Designing a minibinder against a DUF1844 domain-containing protein

The target was a DUF1844 domain-containing protein from an unclassified Curtobacterium.

Target sequence: MTNITPAAAAARENARTNGGQFGEQQHAEASAGVVRPLPKPEDFHQDFADAVRDADRAANGDSNDDEHDALIDLNAAAEGYLEAHRRAGTLDLDSIVTGPNGQQQPSFHAALKRMVDRTEEVTGDDGSNDDEFDHLNNFKEVVRSHFDLPEDDED

Starting binder sequence: SLYFLTEEERKYYRDAAKYVMNSKELLDRLLRRERVYVRKVYDYLSALEKGEKPKDSVPVFEVLLEHFKEIIKMLQ

Predicted starting complex, target first:
């Protein structure tokens, strides 16, 4: 099933399981509508800028909900960006690069992938708000450094 | 940014997200990040229904929606 009809596919499975909690749904013909281009890596740049700004604001605030929201948005931008590079054949998880301080370090894509994996850990069953906060701060700085994004202190 | 859901799909996913958000039983089965995915999908589709600009971009919403589809599958 395409990603635009997984609920329809689940509805067909639910016919065998007494209809399920989401009820029966006629298969949507999403592909009968307008075909849209898949996102390219550059389509996420503004998302990263917005997500880092929101992460700065959440880190300076008192709301766990704002921290959760900022972390999820940042992580979703990273997931989409990496998938867009995978589709383009430009995903590079293996290279070692020389960082600004002269030290060897993983590629940006590898660093992002580790941030995405860490998000799953801190937002899982055993995660805590403190772990999420620490991770949000690390994640936003990895992204800020790579794209040379400003700190948002113009409020 | 591009919108790729039919109106029927938008209504279905919005109503499904609303249903999950209003069910303590279903929410209790979700991880912390999954509850946020549900809320963000609902917020996005509700904004579209109201003629408002959603907070998230189309590319980010596509990622959030994929997570929500996996949640629906798991809850069934």
């Amino acid at each position: 099933m395409t990603n635009i009809t997984p609920a329809a596919a689940a509805a067909r499975e639910n016919a065998r399981t007494n209809g399920g909690q989401f009820g029966e749904q006629q298969h949507a013909e999403a592909s009968a509508g307008v075909v849209r281009p898949l996102p390219k890596p550059e389509d996420f740049h503004q998302d990263f800028a917005d997500a880092v700004r929101d992460a700065d604001r959440a880190a300076n605030g008192d709301s766990n909900d704002d921290e959760h929201d900022a972390l999820i948005d940042l992580n979703a931008a990273a997931e989409g960006y990496l998938e867009a590079h995978r589709r383009a054949g430009t995903l590079d998880l293996d290279s070692i690069v020389t960082g600004p301080n002269g030290q060897q370090q993983p590629s940006f894509h590898a660093a992002l992938k580790r941030m995405v994996d860490r998000t799953e850990e801190v937002t899982g069953d055993d995660g805590s708000n403190d772990d999420e906060f620490d991770h949000l701060n690390n994640f936003k700085e990895v992204v800020r450094s790579h794209f040379d994004l400003p700190e948002d202190d113009e409020d | 940014s591009l919108y790729f859901l039919t109106e029927e799909e938008r209504k279905y996913y919005r109503d499904a997200a609303k249903y999950v958000m209003n069910s303590k039983e279903l929410l209790d089965r979700l991880l912390r990040r999954e509850r946020v995915y549900v809320r963000k999908v609902y917020d996005y589709l509700s904004a579209l229904e109201k003629g408002e600009k959603p907070k998230d971009s189309v590319p980010v919403f596509e990622v959030l929606l994929e997570h929500f589809k996996e949640i629906i599958k798991m809850l069934q």

None of these binders was made or tested in a lab; all structures and effects on binding are predictions.

The first design swapped K40I in the binder's third helix, and predicted affinity fell sharply. Lys40 had rested against the target's Asp69 and Ile72 and formed a salt bridge with its Asp73. With isoleucine there, the binder could not be placed reliably. Isoleucine offers a greasy surface but no charge, so the likely cost was the loss of a positive partner for this acidic patch. The starting sequence remained the working design.

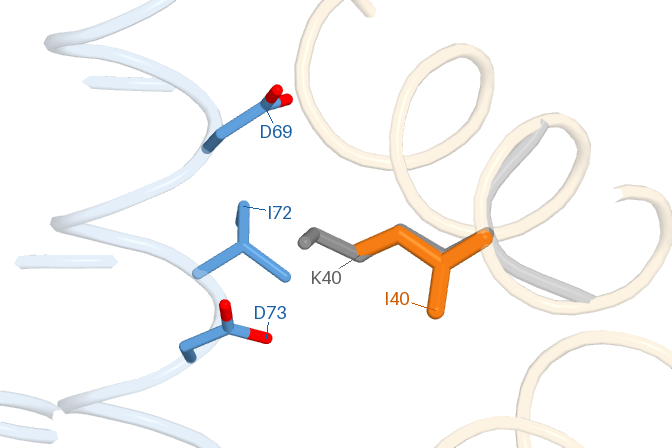
K40I overlaid on the earlier pose, with the old side chain gray, the new one orange, and target Asp69, Ile72 and Asp73 blue. Dashes in these pictures mark polar contacts in a single prediction; the text follows the consensus of the predictions, so the two can differ.

Y37F/E62P was predicted to weaken binding greatly. In the binder, Tyr37 of helix 3 had leaned on target Ile72, while Glu62 of helix 4 only grazed target Pro39. The variant had no dependable binding arrangement. Phenylalanine removes a hydroxyl group, and proline removes a backbone hydrogen bond donor and can distort a helix. Either could have mattered, and both were discarded.

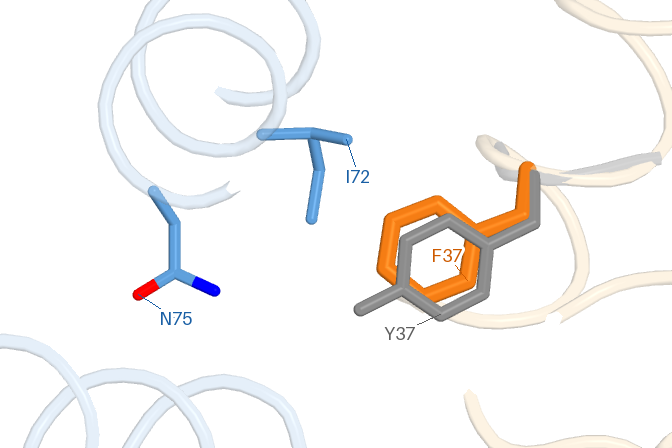
Y37F overlaid on the earlier pose, with target Ile72 and Asn75.

The swap L75K, near the end of the binder's fourth helix, was expected to hurt badly. Leu75 had lain against target Phe22, a natural pairing of hydrophobic side chains. Lysine would bring a charge beside that aromatic ring and cover it less snugly, which may explain why no convincing complex emerged. Leucine stayed.

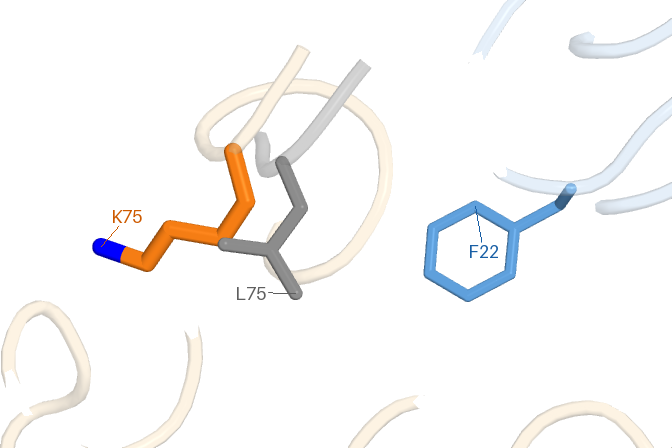
L75K overlaid on the earlier pose, with target Phe22.

With R10K/L31E, predicted affinity increased. Binder position 10, in helix 1, had no lasting target contact as either arginine or lysine. In a binder loop, Leu31 had brushed target Thr123 and Asp125, and Glu31 was just as loosely associated with Gly124 and Asp125. The binder shifted, however: its Lys55 gained a salt bridge to target Asp73 and its Leu64 settled against target Ala76, while its Arg32 left target Ser128. The contacts of the swapped residues do not explain the gain, and neither can take sole credit. This became the working design.

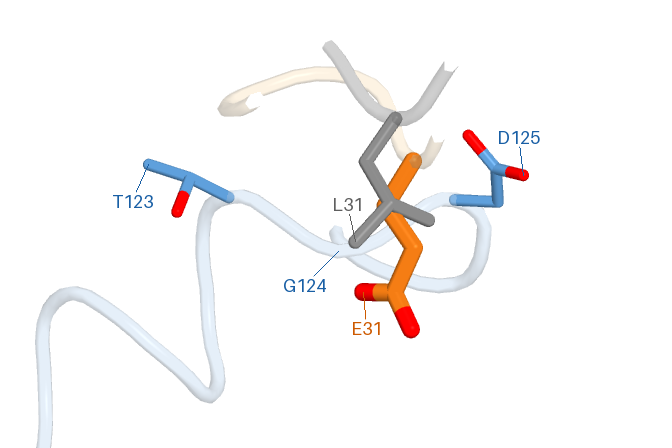
L31E with target Thr123, Gly124 and Asp125.

V63N was expected to reduce affinity by a wide margin. Val63, on the binder's fourth helix, had fitted against the target's Ala76 and Glu79, and the variant's placement was uncertain. Asparagine is similar in size to valine, but its amide needs hydrogen bond partners, so it was probably a poor match for the methyl group of Ala76. The working design kept valine.

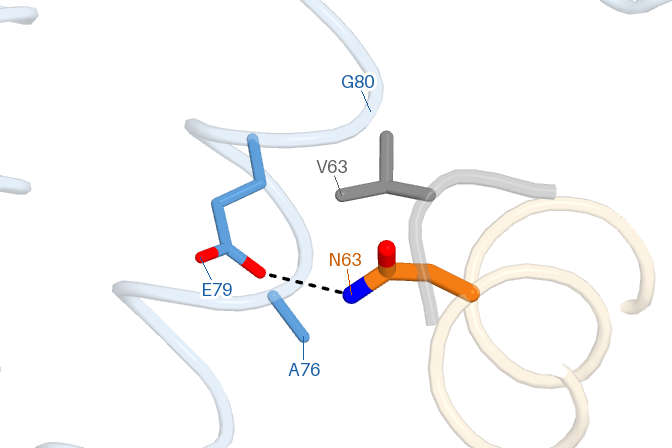
V63N with target Ala76, Glu79 and Gly80.

The pair R32Q/V60K was predicted to weaken binding. From helix 3, binder Arg32 had touched the target's His68, formed a salt bridge with Glu132, and made hydrogen bonds with Val122, Asp125 and Gly127. The shorter, neutral Gln32 engaged only His68, to which it hydrogen bonded. On helix 4, binder Val60 had sat against target Asp47 and Ala77. Lys60 kept Asp47, traded Ala77 for Ala76 and formed a salt bridge with Asp73.

The binder moved, and its Glu62 also paired with target Arg36. The new charge pairs apparently did not make up for what was disturbed, though the blame cannot be assigned to one swap. Neither was kept.

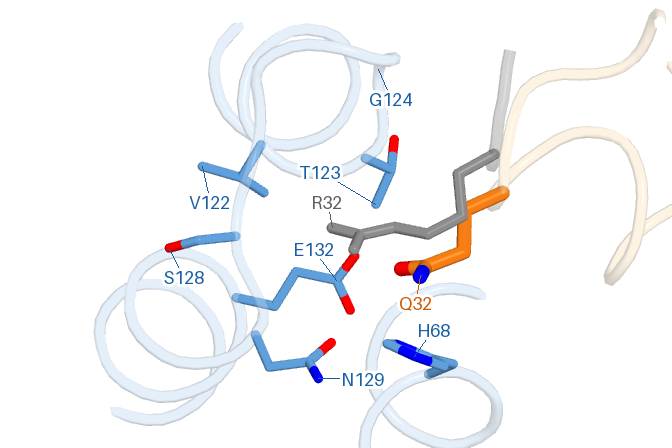
R32Q with target His68, Val122, Asn129 and Glu132.

V36S, in the binder's third helix, was expected to enhance affinity. Val36 had made nonpolar contact with the target's His68 and Ile72, whereas Ser36 hydrogen bonded to His68. Nearby, binder Lys40 turned its contact with target Asp69 into a salt bridge, although binder Arg32 lost its hydrogen bonds to the backbone of target Val122 and Gly127. A small hydroxyl side chain seems to suit the polar histidine ring better than a branched hydrocarbon does. Ser36 joined the working design.

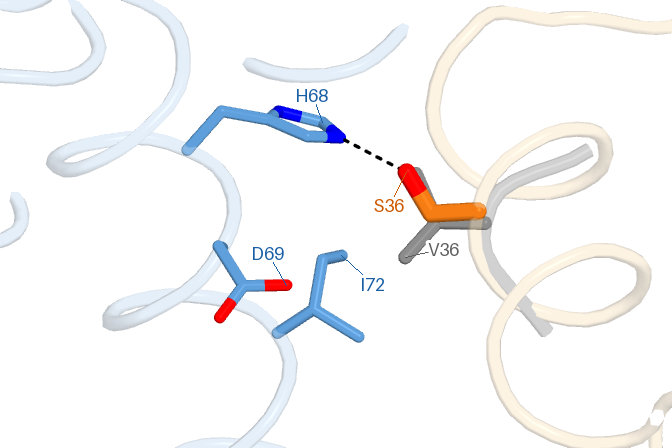
V36S with target His68, Asp69 and Ile72.

Next came A16L/R32E, for which predicted affinity dropped steeply. Binder Ala16, in helix 1, had only skimmed target Phe22. Binder Arg32 had by now formed salt bridges with the target's Asp65 and Glu132, along with a hydrogen bond to Asn129 and contact with His68. No trustworthy complex was obtained. Glutamate would plausibly be repelled by those acids, but crowding by the larger leucine could also have contributed. Both swaps were dropped.

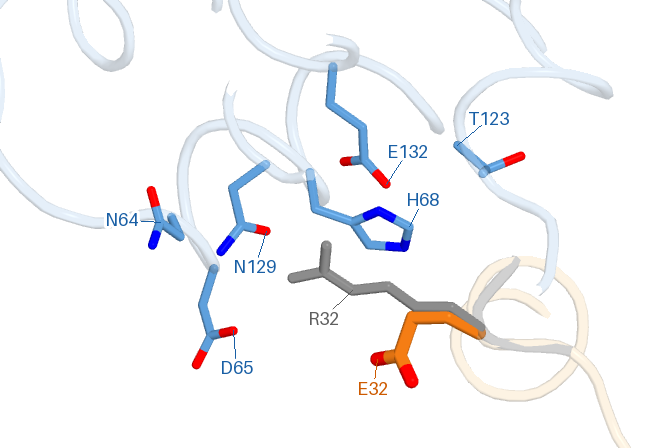
R32E overlaid on the earlier pose, with target Asp65, His68, Asn129 and Glu132.

R32E/E66D was also predicted to weaken binding severely. Binder Glu66, in helix 4, had no regular partner on the target, while Arg32 had held the salt bridges to target Asp65 and Glu132. Again the binder's position was unresolved, and the working design stood. The shared swap makes a negative charge at position 32 the leading suspect in both designs, although it was never tried alone and aspartate can destabilize a helix.

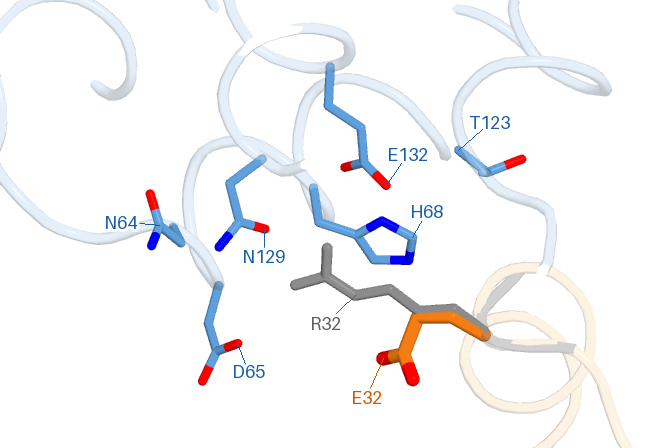
R32E superimposed on the earlier pose, among target Asn64, Asp65, His68 and Glu132.

D56T/L64F was predicted to strengthen binding. Asp56, in a binder loop, had sat close to the like charge of target Asp73, and neutral Thr56 touched that residue only lightly. In helix 4, binder Leu64 had by this point scarcely reached target Ala76, whereas the larger Phe64 pressed against both Ala76 and Ile72 of the target.

As the binder shifted, its Lys55 gained a salt bridge to target Asp54, the backbone of its Ser57 hydrogen bonded to target Asp47, and its Tyr37 let go of target Ile72. Less repulsion and fuller hydrophobic contact are both reasonable explanations, but their shares cannot be separated. Both swaps entered the working design.

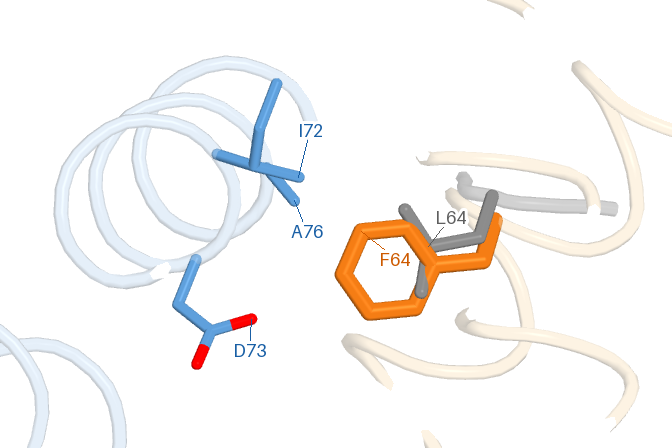
L64F with target Ile72, Asp73 and Ala76.

E8L left predicted affinity essentially unchanged. Neither glutamate nor leucine at this position in the binder's first helix made a persistent contact, which is probably why such a large change in chemistry mattered so little. The swap was not carried forward.

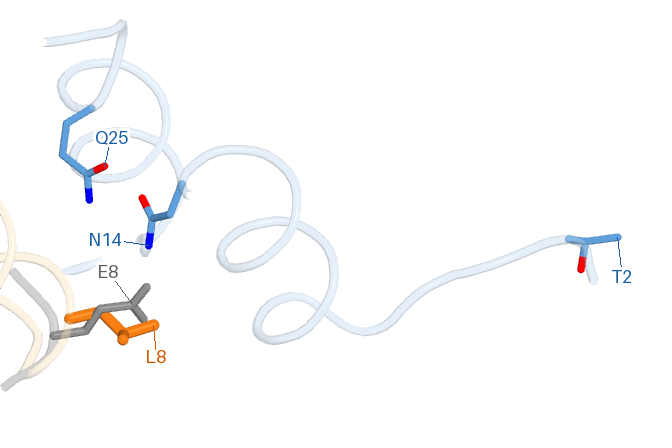
E8L with target Thr2, Asn14 and Gln25.

F4E/Y19F was expected neither to help nor to hurt. Phe4, in the binder's opening loop, had lain along target Arg36, while Glu4 made only glancing contact with that residue and Val34. Binder position 19, in helix 1, had no stable contact before or after. In the shifted complex, binder Leu2 gained a backbone hydrogen bond with target Arg36 and contact with Leu38. Meanwhile, binder Tyr3 released target Pro37, and binder Tyr12 lost its hydrogen bond to the backbone of target Phe22. The gains and losses may have cancelled, and the working design stayed as it was.

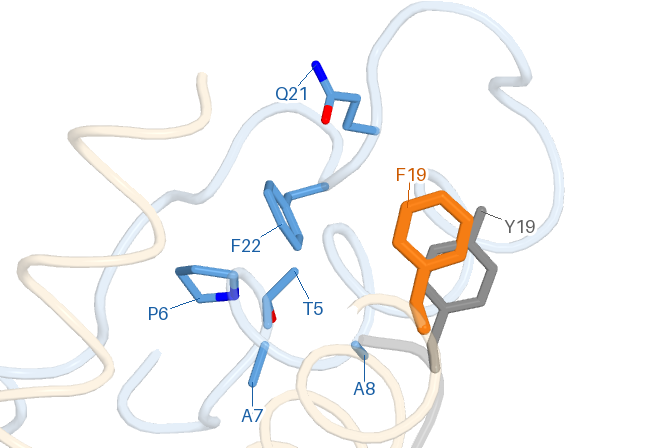
Y19F with target Pro6, Ala7, Gln21 and Phe22.

For K11G/I72P, the prediction was a large decrease in affinity. Binder Lys11, in helix 1, had no consistent contact, but the binder's own Ile72, in helix 4, had nestled against target Phe22. The variant found no reliable placement. Glycine and proline both tend to destabilize helices, so damage to the fold may have compounded the removal of a hydrophobic contact. Neither was adopted.

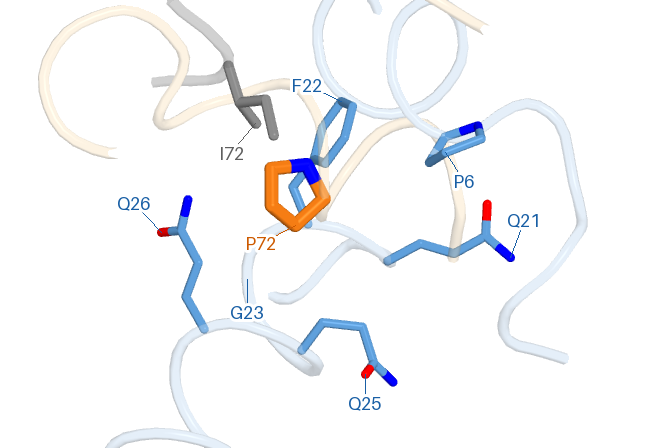
Binder I72P overlaid on the earlier pose, with target Gln21, Phe22 and Gln25.

R32H on its own made little difference to predicted binding. Binder His32 preserved the contact with target His68 but gave up arginine's salt bridge to target Glu132. The binder shifted, and its Arg39 gained a salt bridge with target Asp69, perhaps in compensation. Arginine therefore seems replaceable here, and the earlier glutamate designs more likely suffered from added negative charge or their companion swaps than from its absence. The working design retained Arg32.

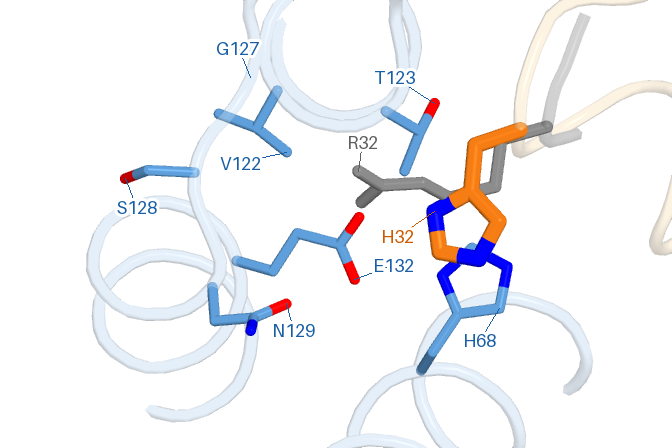
R32H with target His68, Asn129 and Glu132.

Predicted affinity held about level with F4D/A16Q. Binder Asp4 stayed against target Arg36, as phenylalanine had, and added a salt bridge to it. Binder Gln16 lost the contact that Ala16 had been making with target Phe22. The binder also moved, bringing its Glu31 against target Gly124 while separating its Tyr12 from target Gln25. Its Lys40 slipped off target Ile72, and its Lys55 lost the salt bridge to target Asp54. The new charge pair may only have offset these losses, and the swaps were set aside.

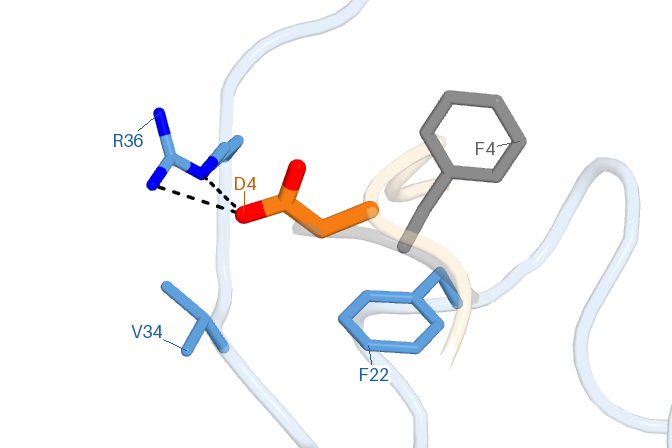
F4D with target Phe22, Val34 and Arg36, the old binder overlaid on the new pose.

Y19A/E31W was expected to reduce affinity. Binder Tyr19 had lacked a steady partner, and Ala19 just reached target Ala7. The bulky Trp31 lay against target Gly124 and Asp125, which Glu31 had only brushed. With the binder repositioned, its Tyr37 met target Ile72 and its Arg39 paired with target Asp69. However, binder Tyr12 traded target Phe22 and Gln25 interactions for Ala11, and binder Ala16 came away from Phe22. A looser hold around Phe22 may have outweighed the additions, though either swap could have caused it. Neither was retained.

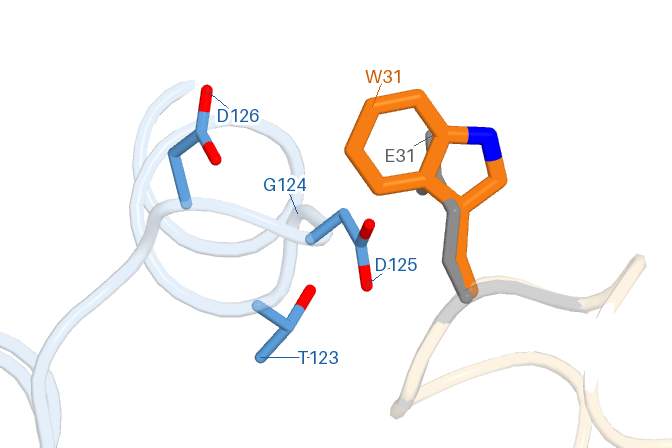
E31W with target Thr123, Gly124, Asp125 and Asp126, the old binder overlaid on the new pose.

The best design overall carried R10K/L31E/V36S/D56T/L64F. It was predicted to bind far better than the starting sequence, with a confidently modelled interface.

Final binder sequence: SLYFLTEEEKKYYRDAAKYVMNSKELLDRLERRERSYVRKVYDYLSALEKGEKPKTSVPVFEVFLEHFKEIIKMLQ

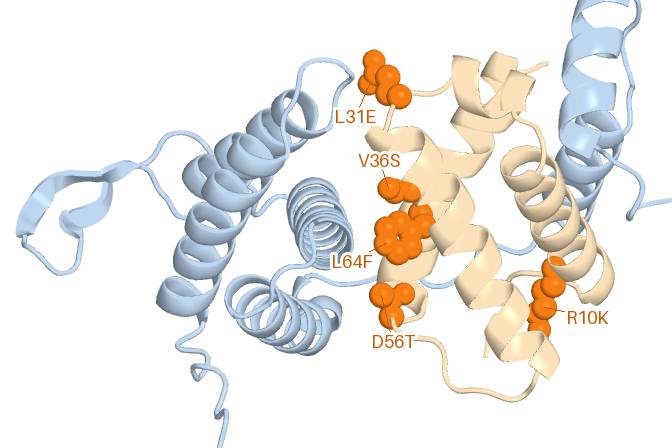
The final complex, with the target pale blue, the binder pale orange and the side chains that differ from the start as orange spheres.

The predictions favor a binder that meets this target's acidic surface with well-placed positive charge. Binder Lys40 paired with target Asp69 and Asp73, and binder Lys55 reached both of those as well as Asp54. Beside target His68, binder position 36 did better with a small hydrogen-bonding serine, and position 32 accepted arginine or histidine.

They also favor hydrophobic side chains along the binder's fourth helix: valines at 60 and 63 against the target's Ala77 and Ala76, and phenylalanine at 64 over target Ile72 and Ala76, a swap that arrived together with neutral threonine at 56. Target Phe22 was covered by binder Tyr12, Ala16, Ile72 and Gln76, and leucine was much preferred to lysine at binder position 75 in the starting design. Binder positions 4 and 8 looked more forgiving.

The predictions argue against removing the charge at binder position 40 or placing polar side chains at 63 and 75. Less directly, since the evidence came from paired swaps, they discourage acids at 32 and 56 and proline or glycine within the helices. Extra contacts alone were a poor guide, because several designs that gained a salt bridge lost interactions elsewhere and showed no rise in predicted affinity.